# Substitutions in a 69-residue minibinder against a ribosome recycling factor family protein

The target was a ribosome recycling factor family protein from Gammaproteobacteria; the sequence used may be one domain of it.

Target sequence: MNKQRAIAAENGITVRLPSLIHRIGRDGVNQARVLATQYRCQLQRVRRSRHWQLMGEACEVQSLCLYLKLQPESWGYLIAKLDAELALHGDKLVSIEQRLNQLVLANPSITLAELMLQTDCTLAQARMARMNTEI

Starting design: QQQKKKKKKKKKKKKMYKKMAKKSKKAVKALEKAIKASKDDPDLPVKLVKMLAAAINMIKMYDKAIKSQ

Here is the predicted structure of the unmutated complex.
């Protein structure tokens, strides 16, 4: 495995889901696994236990949680567990785009070179941030 | 006098962040409405939800910036 996979895992979070089948049923777990995949998350059973875990990047877990909140059916157990863990990882929810946009807003005279130096972003990303804040 | 200039600059920055937070809150409301209207397309809700998450995170960033002024 190369360094790119290890870097992606560093932004990942793990949400523990004790006795998930008992809480939401087998059909609920199957639906949740499909939904998790749509958000690049993995819902899997912890080996030799009744416990499950959901793993994914914090921003993807946040998106999944928001989707569940907007559904007419109740996902209360899963939502509560996702929200509790997301609250511990607020700093992992800041994307490079959001960080760049904040830097431009804080210093409207900031150059593209300064944006790239401070964030290690690409030139395209720096240009996008400038364009997004000029609207 | 130096202190007054610093305070005025902080106030201008705080006003800018409040304005941007208000725009982001309007975007949240529009995105929630669009997500409700798009429930028949399985791919569109995922894209809209990701945009909603980004807007919520921007509101949090602006609120934090306002409090640090």
């Amino acid at each position: 495995m190369n360094k790119q996979r290890a870097i992606a895992a560093e932004n990942g979070i793990t949400v523990r889901l004790p006795s998930l089948i008992h809480r939401i049923g087998r059909d609920g777990v199957n639906q949740a696994r499909v939904l998790a995949t749509q958000y690049r998350c993995q819902l899997q059973r912890v080996r030799r236990s009744r416990h499950w875990q959901l793993m994914g990047e914090a921003c993807e877990v946040q998106s999944l949680c928001l989707y569940l909140k907007l559904q007419p059916e109740s996902w209360g157990y899963l939502i509560a567990k996702l929200d509790a863990e997301l609250a511990l990882h607020g700093d992992k929810l800041v994307s490079i785009e959001q960080r760049l946009n904040q830097l431009v807003l804080a210093n409207p005279s900031i150059t593209l070179a300064e944006l790239m130096l401070q964030t290690d972003c690409t030139l395209a990303q720096a240009r996008m941030a400038r364009m997004n804040t000029e609207i | 006098q130096q202190q007054k200039k610093k305070k005025k600059k902080k106030k201008k920055k705080k006003k800018m962040y409040k304005k941007m937070a208000k725009k982001s809150k309007k975007a949240v409301k529009a995105l929630e409405k669009a997500i409700k209207a798009s429930k028949d397309d399985p791919d569109l809700p995922v894209k809209l939800v990701k945009m909603l998450a980004a807007a919520i995170n921007m509101i949090k960033m602006y609120d934090k910036a306002i409090k640090s002024q």

Every structure and every binding effect below was computed, not measured, so whether any of these designs really binds is unknown.

## 1. M61H

The starting design was the first lead. Its M61, in helix 2, packed against target residues Q98 and Q102. The variant replaced this flexible, nonpolar side chain with histidine, which is polar and aromatic.

The substitution was predicted to leave binding about unchanged, and the lead stayed as it was. H61 kept its contact with target Q102 but lost the one with Q98, and the modelled pose shifted. Histidine can still pack through its ring, which may be why little was lost.

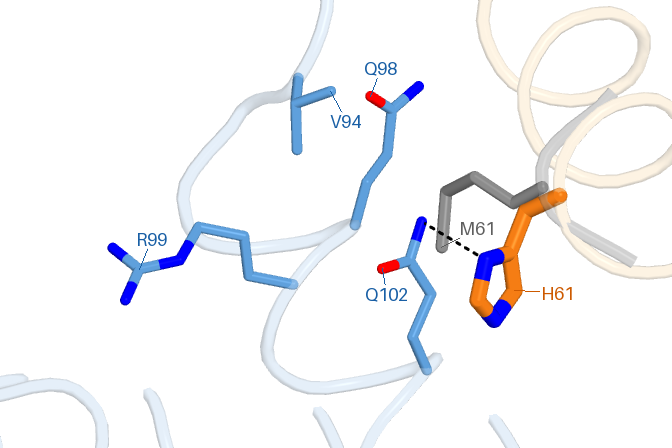
Close-up of M61H, with the old side chain gray, the new one orange and target residues V94, Q98, R99 and Q102 blue. Each close-up shows one of several predicted models, with close polar atoms joined by dashes; the text goes by what most predictions agree on, which may be fewer bonds.

## 2. K50L and K60E

Both positions lie in helix 2. In the current lead, K50 formed a salt bridge with target E60, although it also sat close to the like-charged target R40. K60 had no steady contact with the target. The variant made position 50 nonpolar and reversed the charge at position 60.

Together, the substitutions were predicted to diminish binding, and neither was kept. The model gave no reliable placement for the new side chains. Leucine cannot form a salt bridge with E60, which may have contributed, but the effect of K60E cannot be separated from it.

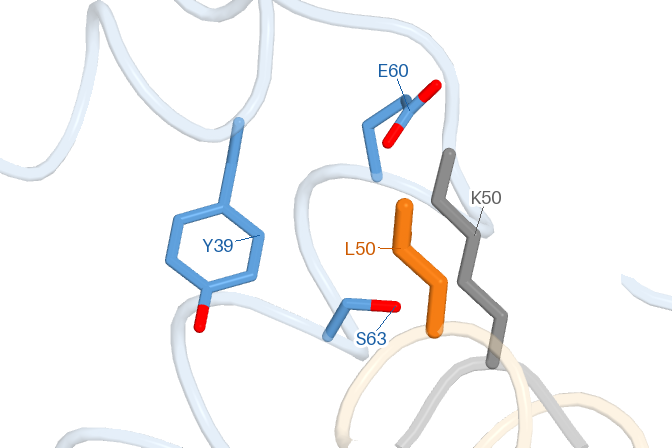
Close-up of K50L, with target residues Y39, E60 and S63.

## 3. Y17E, K39L and V46L

In the current lead, Y17 in helix 1 lightly touched target residues Q102, L105 and A106. V46 in helix 2 packed against target Y39, while K39, in the loop between the helices, had no steady target contact. The variant put a negative charge at 17 and leucine at both 39 and 46.

This combination was predicted to diminish binding by a large margin, so the lead did not change. No dependable pose emerged from which to read new contacts. A charged glutamate is probably a poor neighbor for nonpolar L105 and A106, but the three substitutions were never separated.

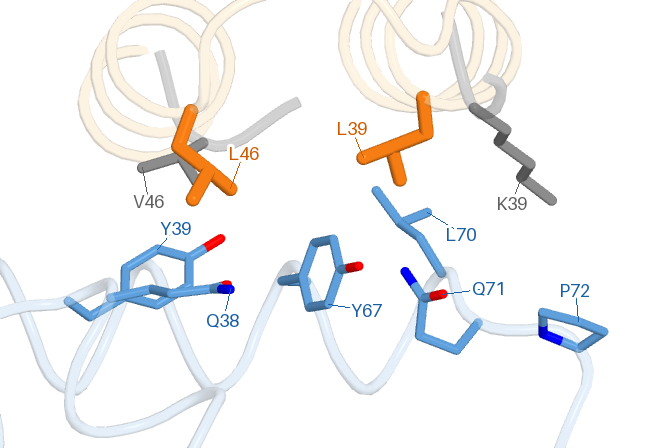
Close-up of V46L and K39L, with target residues Q38, Y39, Y67, L70, Q71 and P72.

## 4. M16W and M58T

M16, in helix 1 of the current lead, made only slight contact with target L105. M58, in helix 2, packed against target Q98. The variant introduced a large aromatic side chain at 16 and a small polar one at 58.

Predicted binding stayed about level, and the lead was retained. W16 packed against target I135, T58 hydrogen-bonded to target Q98, and the binder's K13 gained packing against target L105. The new contacts may simply have offset what was lost, such as methionine's packing on Q98.

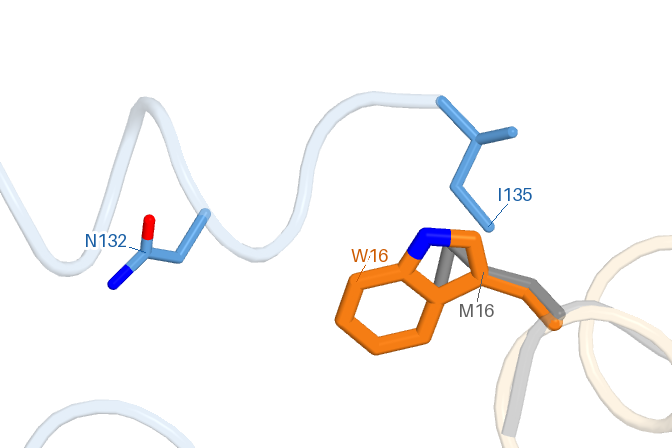
Close-up of M16W, with the old binder laid onto the new pose and target residues N132 and I135.

## 5. M20H, K50E and A54G

In the current lead, M20 in helix 1 had no steady target contact. K50 in helix 2 paired with target E60 and lay near target R40, and A54, also in helix 2, just grazed target Q98. The variant placed histidine at 20, reversed the charge at 50 and trimmed 54 to glycine.

No clear change in binding was predicted, and none of the three was adopted. H20 still lacked a steady contact, G54 still grazed Q98, and E50 now sat near the like-charged E60. That lost pairing would be expected to cost something, so the contacts do not explain the level result.

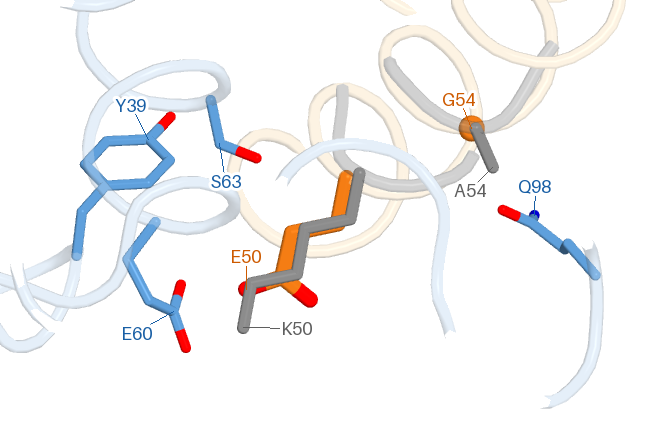
Close-up of K50E and A54G, with target residues Y39, E60, S63 and Q98.

## 6. M20H, K50R and K64P

This variant again put histidine at position 20, which had no steady target contact in the current lead. It exchanged K50, the partner of target E60, for arginine, keeping the positive charge. It also placed proline at position 64, near the end of helix 2, where K64 touched nothing steadily.

Predicted binding was about the same, and the lead carried on unaltered. R50 kept both the salt bridge with target E60 and the unfavorable proximity to target R40, while H20 and P64 made no steady contacts. Conserving the charge at 50 probably explains why the local interactions barely changed.

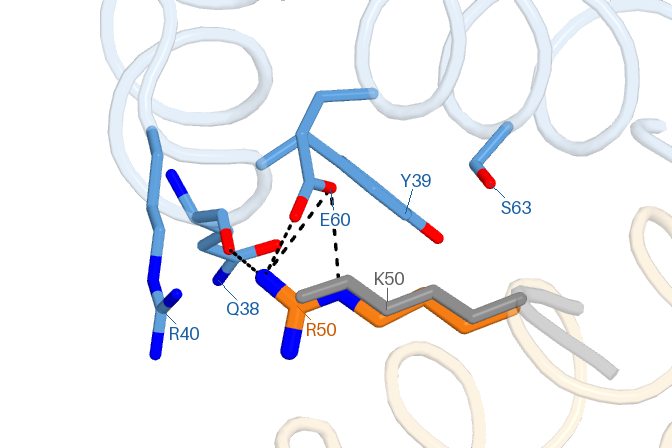
Close-up of K50R, with target residues Q38, Y39, R40, E60 and S63.

## 7. A53E and M61K

Both residues belong to helix 2. In the current lead, the small A53 lightly touched target residues Q62, S63 and L66, and M61 packed against target Q98 and Q102. The variant gave each position a longer, charged side chain, negative at 53 and positive at 61.

The pair was predicted to diminish binding and was not carried forward. The model offered no trustworthy new contacts. Glutamate is both larger than alanine and charged, so it may have fitted poorly beside L66, but M61K could equally have been responsible.

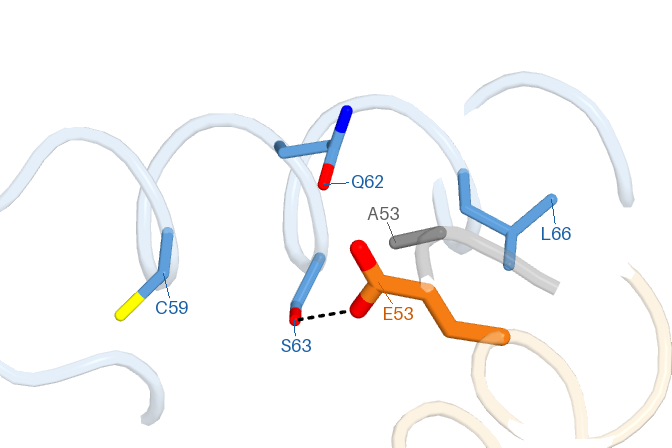
Close-up of A53E, with target residues C59, Q62, S63 and L66.

## 8. P42N, I56Q and M58Y

P42, in the loop of the current lead, had no steady target contact. In helix 2, I56 packed against target L66 and M58 against target Q98. The variant made positions 42 and 56 polar and gave position 58 an aromatic ring with a hydroxyl group.

The trio was predicted to boost binding, and all three substitutions entered the lead. Q56 still packed against L66 and Y58 against Q98, while N42 remained without steady contact. Tyrosine's broad ring and polar group may suit Q98 well, but no variant isolated its share.

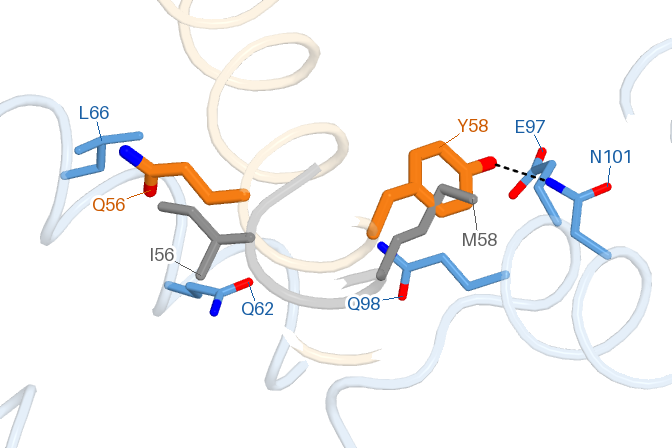
Close-up of M58Y and I56Q, with target residues Q62, L66, E97, Q98 and N101.

## 9. V46P

Within helix 2 of the current lead, V46 packed against target Y39. This variant changed that residue alone, to proline.

It was predicted to diminish binding by a large margin, and valine was kept. No reliable pose remained to compare. Proline generally disrupts the interior of a helix, so the damage probably reached beyond the lost valine side chain.

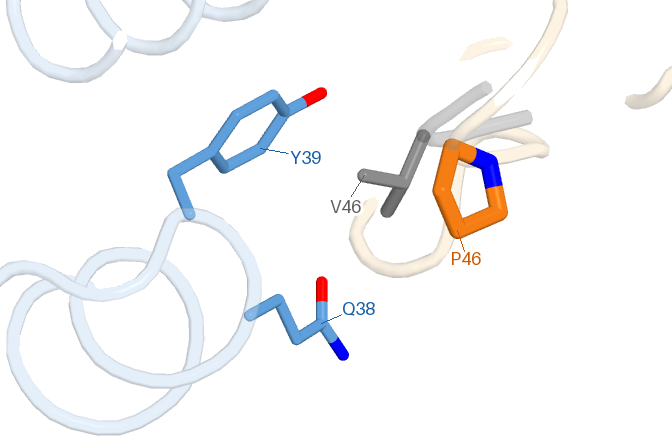
Close-up of V46P, with the variant laid onto the earlier design's pose and target residues Q38 and Y39.

## 10. V49Q, A53Q and N57L

All three residues sit in helix 2. In the current lead, V49 packed against target Y39, S63, L66 and Y67. A53 lightly touched target Q62, S63 and L66, and N57 hydrogen-bonded to target Q62. The variant made 49 and 53 polar and 57 nonpolar.

A large loss of binding was predicted, leaving the lead untouched. New contacts could not be read with any confidence. The swaps put polar groups beside L66 and removed N57's hydrogen-bonding side chain, a plausible mismatch, although the individual contributions are unknown.

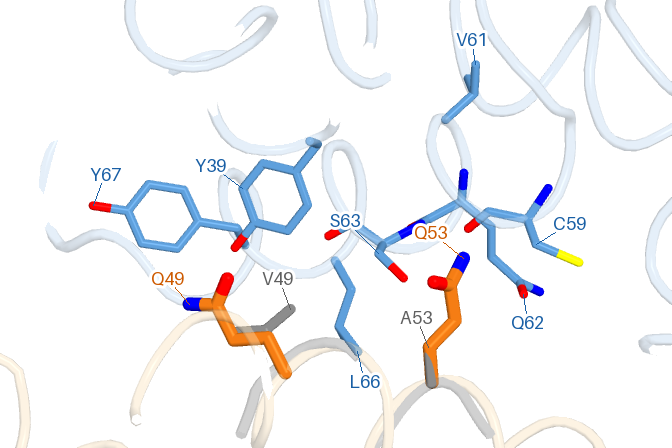
Close-up of V49Q and A53Q, with the variant laid onto the earlier design's pose and target residues Y39, C59, V61, Q62, S63, L66 and Y67.

## 11. M20H

Here histidine at position 20 was tried by itself. In the current lead, M20 of helix 1 made only passing contact with target N132.

The substitution was predicted to boost binding, and H20 joined the lead. It now packed against target L105. The histidine ring probably found a better surface there than methionine had, a contact absent when M20H was tried in the earlier combinations.

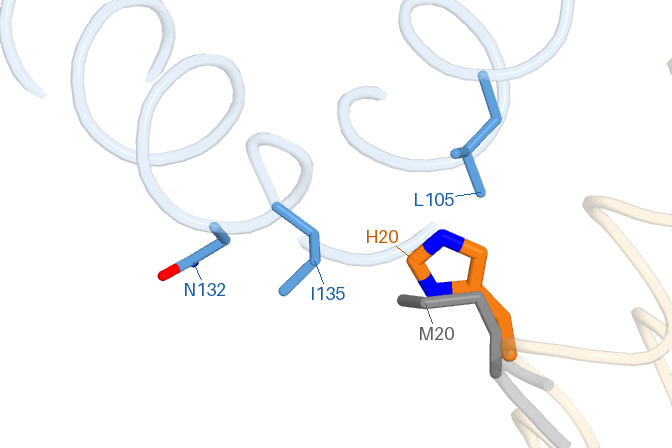
Close-up of M20H, with target residues L105, N132 and I135.

## 12. K50R and A65M

In the current lead, K50 in helix 2 packed against target Y39 and formed a salt bridge with target E60. A65, farther along the same helix, had no steady target contact. The variant kept the positive charge at 50 and lengthened the nonpolar side chain at 65.

Together they were predicted to boost binding, and both were carried forward. R50 kept the salt bridge and hydrogen-bonded to the backbone of target Q38, though it lay close to R40. M65 packed against target Q102, and Y58 gained packing against target N101. Arginine's extra hydrogen-bonding capacity and methionine's reach may both have helped; the variant does not divide the credit.

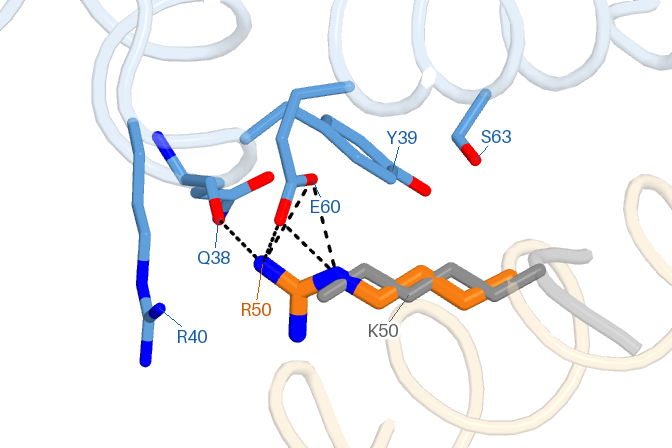
Close-up of K50R, with target residues Q38, Y39, R40, E60 and S63.

## 13. E32L and S38N

Both positions are in helix 1, and neither E32 nor S38 had a steady target contact in the current lead. The variant replaced a charged residue with a nonpolar one at 32 and one polar residue with another at 38.

The pair was predicted to boost binding, and both substitutions were retained. L32 lightly touched target L70, N38 made no steady contact, and the backbone of V46 gained a hydrogen bond to target Y39. Leucine is a more natural neighbor for nonpolar L70 than glutamate, which may account for part of the gain.

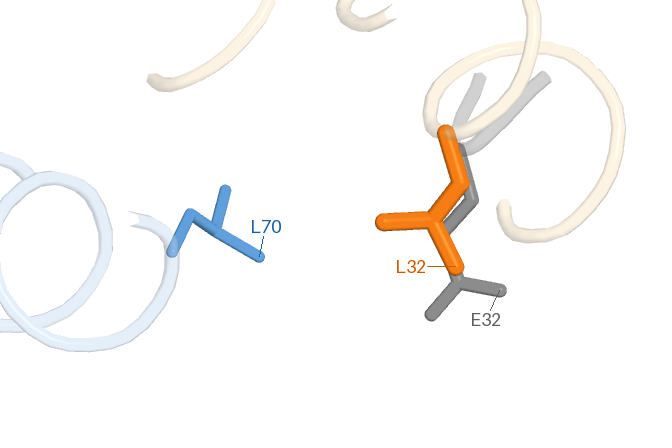
Close-up of E32L, with target residue L70.

## 14. K47E and A54K

These helix 2 residues, K47 and A54, had no steady target contacts in the current lead. The variant reversed the charge at 47 and introduced a positive charge at 54.

Predicted binding held about steady, so the lead kept its original residues. K54 formed a salt bridge with target E97, while E47 still touched nothing steadily. The new charge pair brought no clear overall gain; the contacts do not show why.

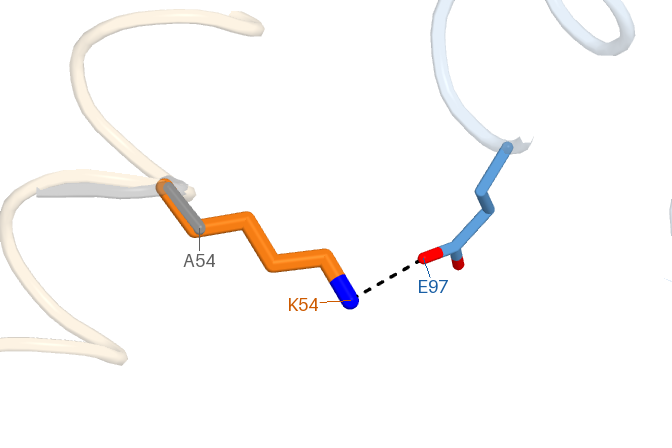
Close-up of A54K, with target residue E97.

## 15. M16L and V46P

In the current lead, M16 of helix 1 packed against target L105. V46 of helix 2 packed against target Q38 and Y39, and its backbone hydrogen-bonded to Y39. The variant exchanged one nonpolar side chain for another at 16 and placed proline at 46.

It was predicted to diminish binding by a large margin, and the lead remained in place. The new contacts could not be modelled reliably. Since V46P alone had already been predicted to be very damaging, helix disruption by proline is the likelier cause, though this variant does not isolate it.

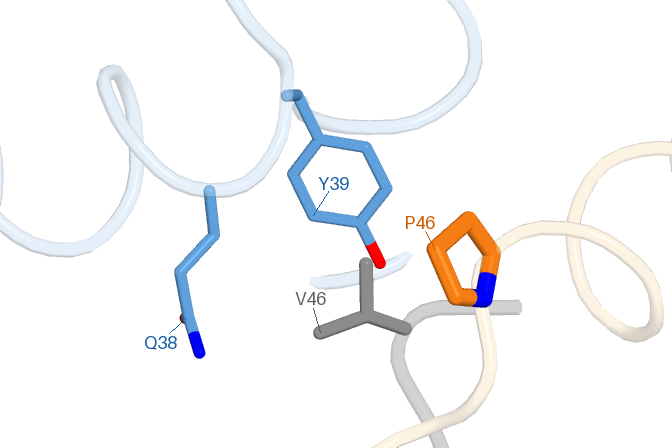
Close-up of V46P, with the variant laid onto the earlier design's pose and target residues Q38 and Y39.

## 16. Y17W and H20F

Helix 1 of the current lead placed Y17 against target L105, and H20 against target L105 and T133. The variant enlarged the aromatic side chain at 17 and replaced histidine with the nonpolar ring of phenylalanine at 20.

The pair was predicted to diminish binding and was not adopted. W17 packed against L105 and A106, but F20 kept only L105. Elsewhere, N57 lost its backbone hydrogen bond to target Q98, Y58 its packing on N101, and M61 its packing on Q98. The bulkier tryptophan may have disturbed the fit between the proteins, though H20F could also have contributed.

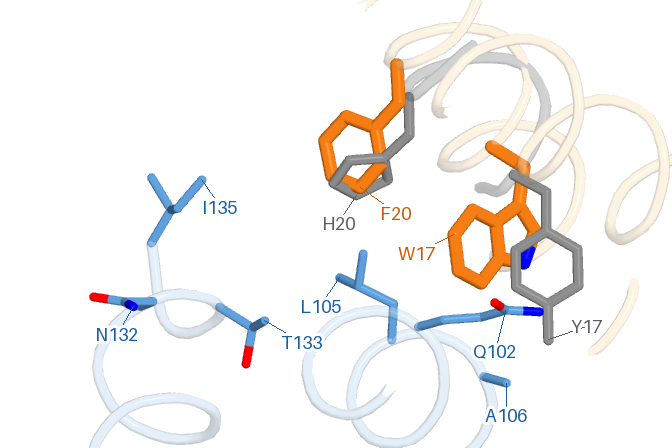
Close-up of Y17W and H20F, with target residues Q102, L105, A106, N132, T133 and I135.

## 17. Q56W

Q56, in helix 2 of the current lead, lightly touched target L66. This single substitution put a much larger aromatic side chain there.

It was predicted to diminish binding, and glutamine stayed. W56 made only slight contact with target Q62. V46 lost its packing on target Q38 and its backbone hydrogen bond to Y39, and R50 no longer packed against Y39. Tryptophan's size probably disturbed neighboring contacts without earning a strong one of its own.

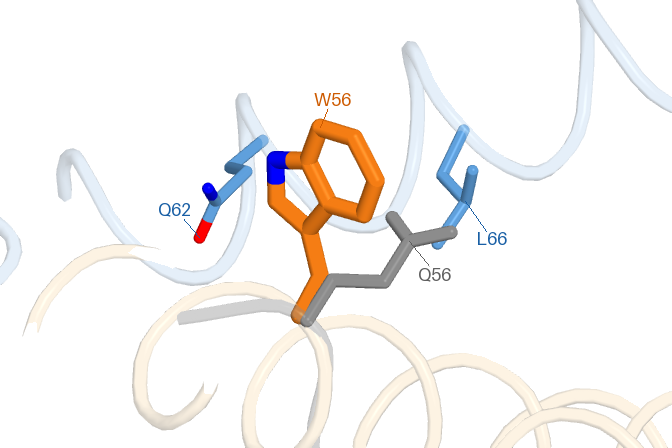
Close-up of Q56W, with target residues Q62 and L66.

## 18. K11A, M16L and K33A

All three positions lie in helix 1. M16 of the current lead packed against target L105, whereas K11 and K33 had no steady target contacts. The variant removed two positive charges and swapped methionine for leucine.

Predicted binding was about unchanged, and the lead was not replaced. L16 still packed against L105, and A11 and A33 made no steady contacts. Leucine and methionine are both nonpolar and similar in size, which probably explains the preserved packing.

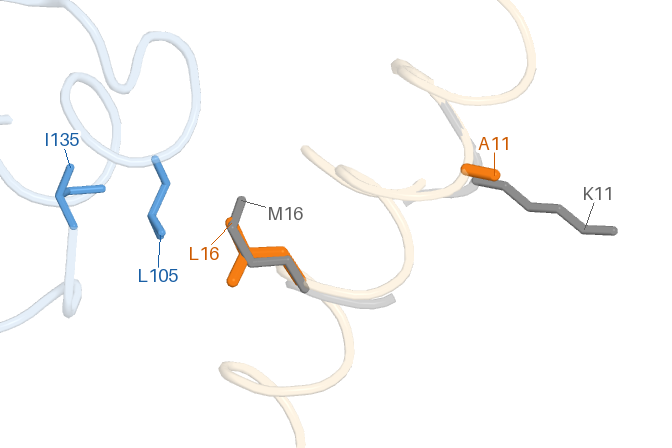
Close-up of M16L and K11A, with target residues L105 and I135.

## The final design

The overall best was the design reached with E32L and S38N. It also carried M20H, P42N, K50R, I56Q, M58Y and A65M, and its predicted binding was far better than that of the starting design.

Final design: QQQKKKKKKKKKKKKMYKKHAKKSKKAVKALLKAIKANKDDNDLPVKLVRMLAAAQNYIKMYDKMIKSQ

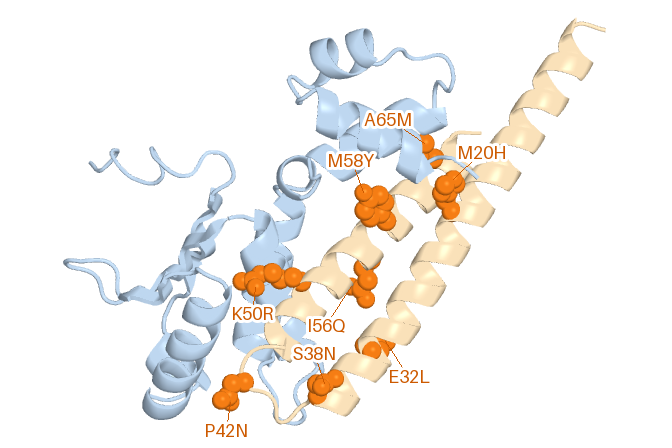
The whole final complex, with the target pale blue, the binder pale orange and the side chains that differ from the start shown as orange spheres.

## What this target wants from a binder

The predictions favor two binder helices that mix nonpolar packing with a few well-placed polar contacts. In helix 1, positions 16, 17 and 20 meet target L105. Position 16 tolerated methionine or leucine; tyrosine at 17 and histidine at 20 are the favored choices. Histidine at 20 gained on its own in one background, but showed no clear benefit within two earlier combinations.

In helix 2, V46 and V49 supply compact nonpolar packing around target Y39, with V49 also reaching L66 and Y67. L52 adds packing on L66, and the small A53 sits against Q62. A positive residue at 50 suits target E60, with arginine also reaching Q38, yet the level result for the combination containing K50E means the charge is not a proven requirement. N57 hydrogen-bonds to target Q62, while Y58, M61 and M65 cover Q98, N101 and Q102.

The clearest warning is proline at 46, which was predicted to be severely damaging on its own. Tryptophan at 56 also fared worse alone. Charged or polar replacements at 17, 49, 53 and 61 appeared in combinations that lost predicted binding, so caution is sensible there, but the blame is shared; histidine at 61 was tolerated. Finally, a new contact is no guarantee of a gain: the salt bridge from K54 to target E97 came with no clear predicted improvement.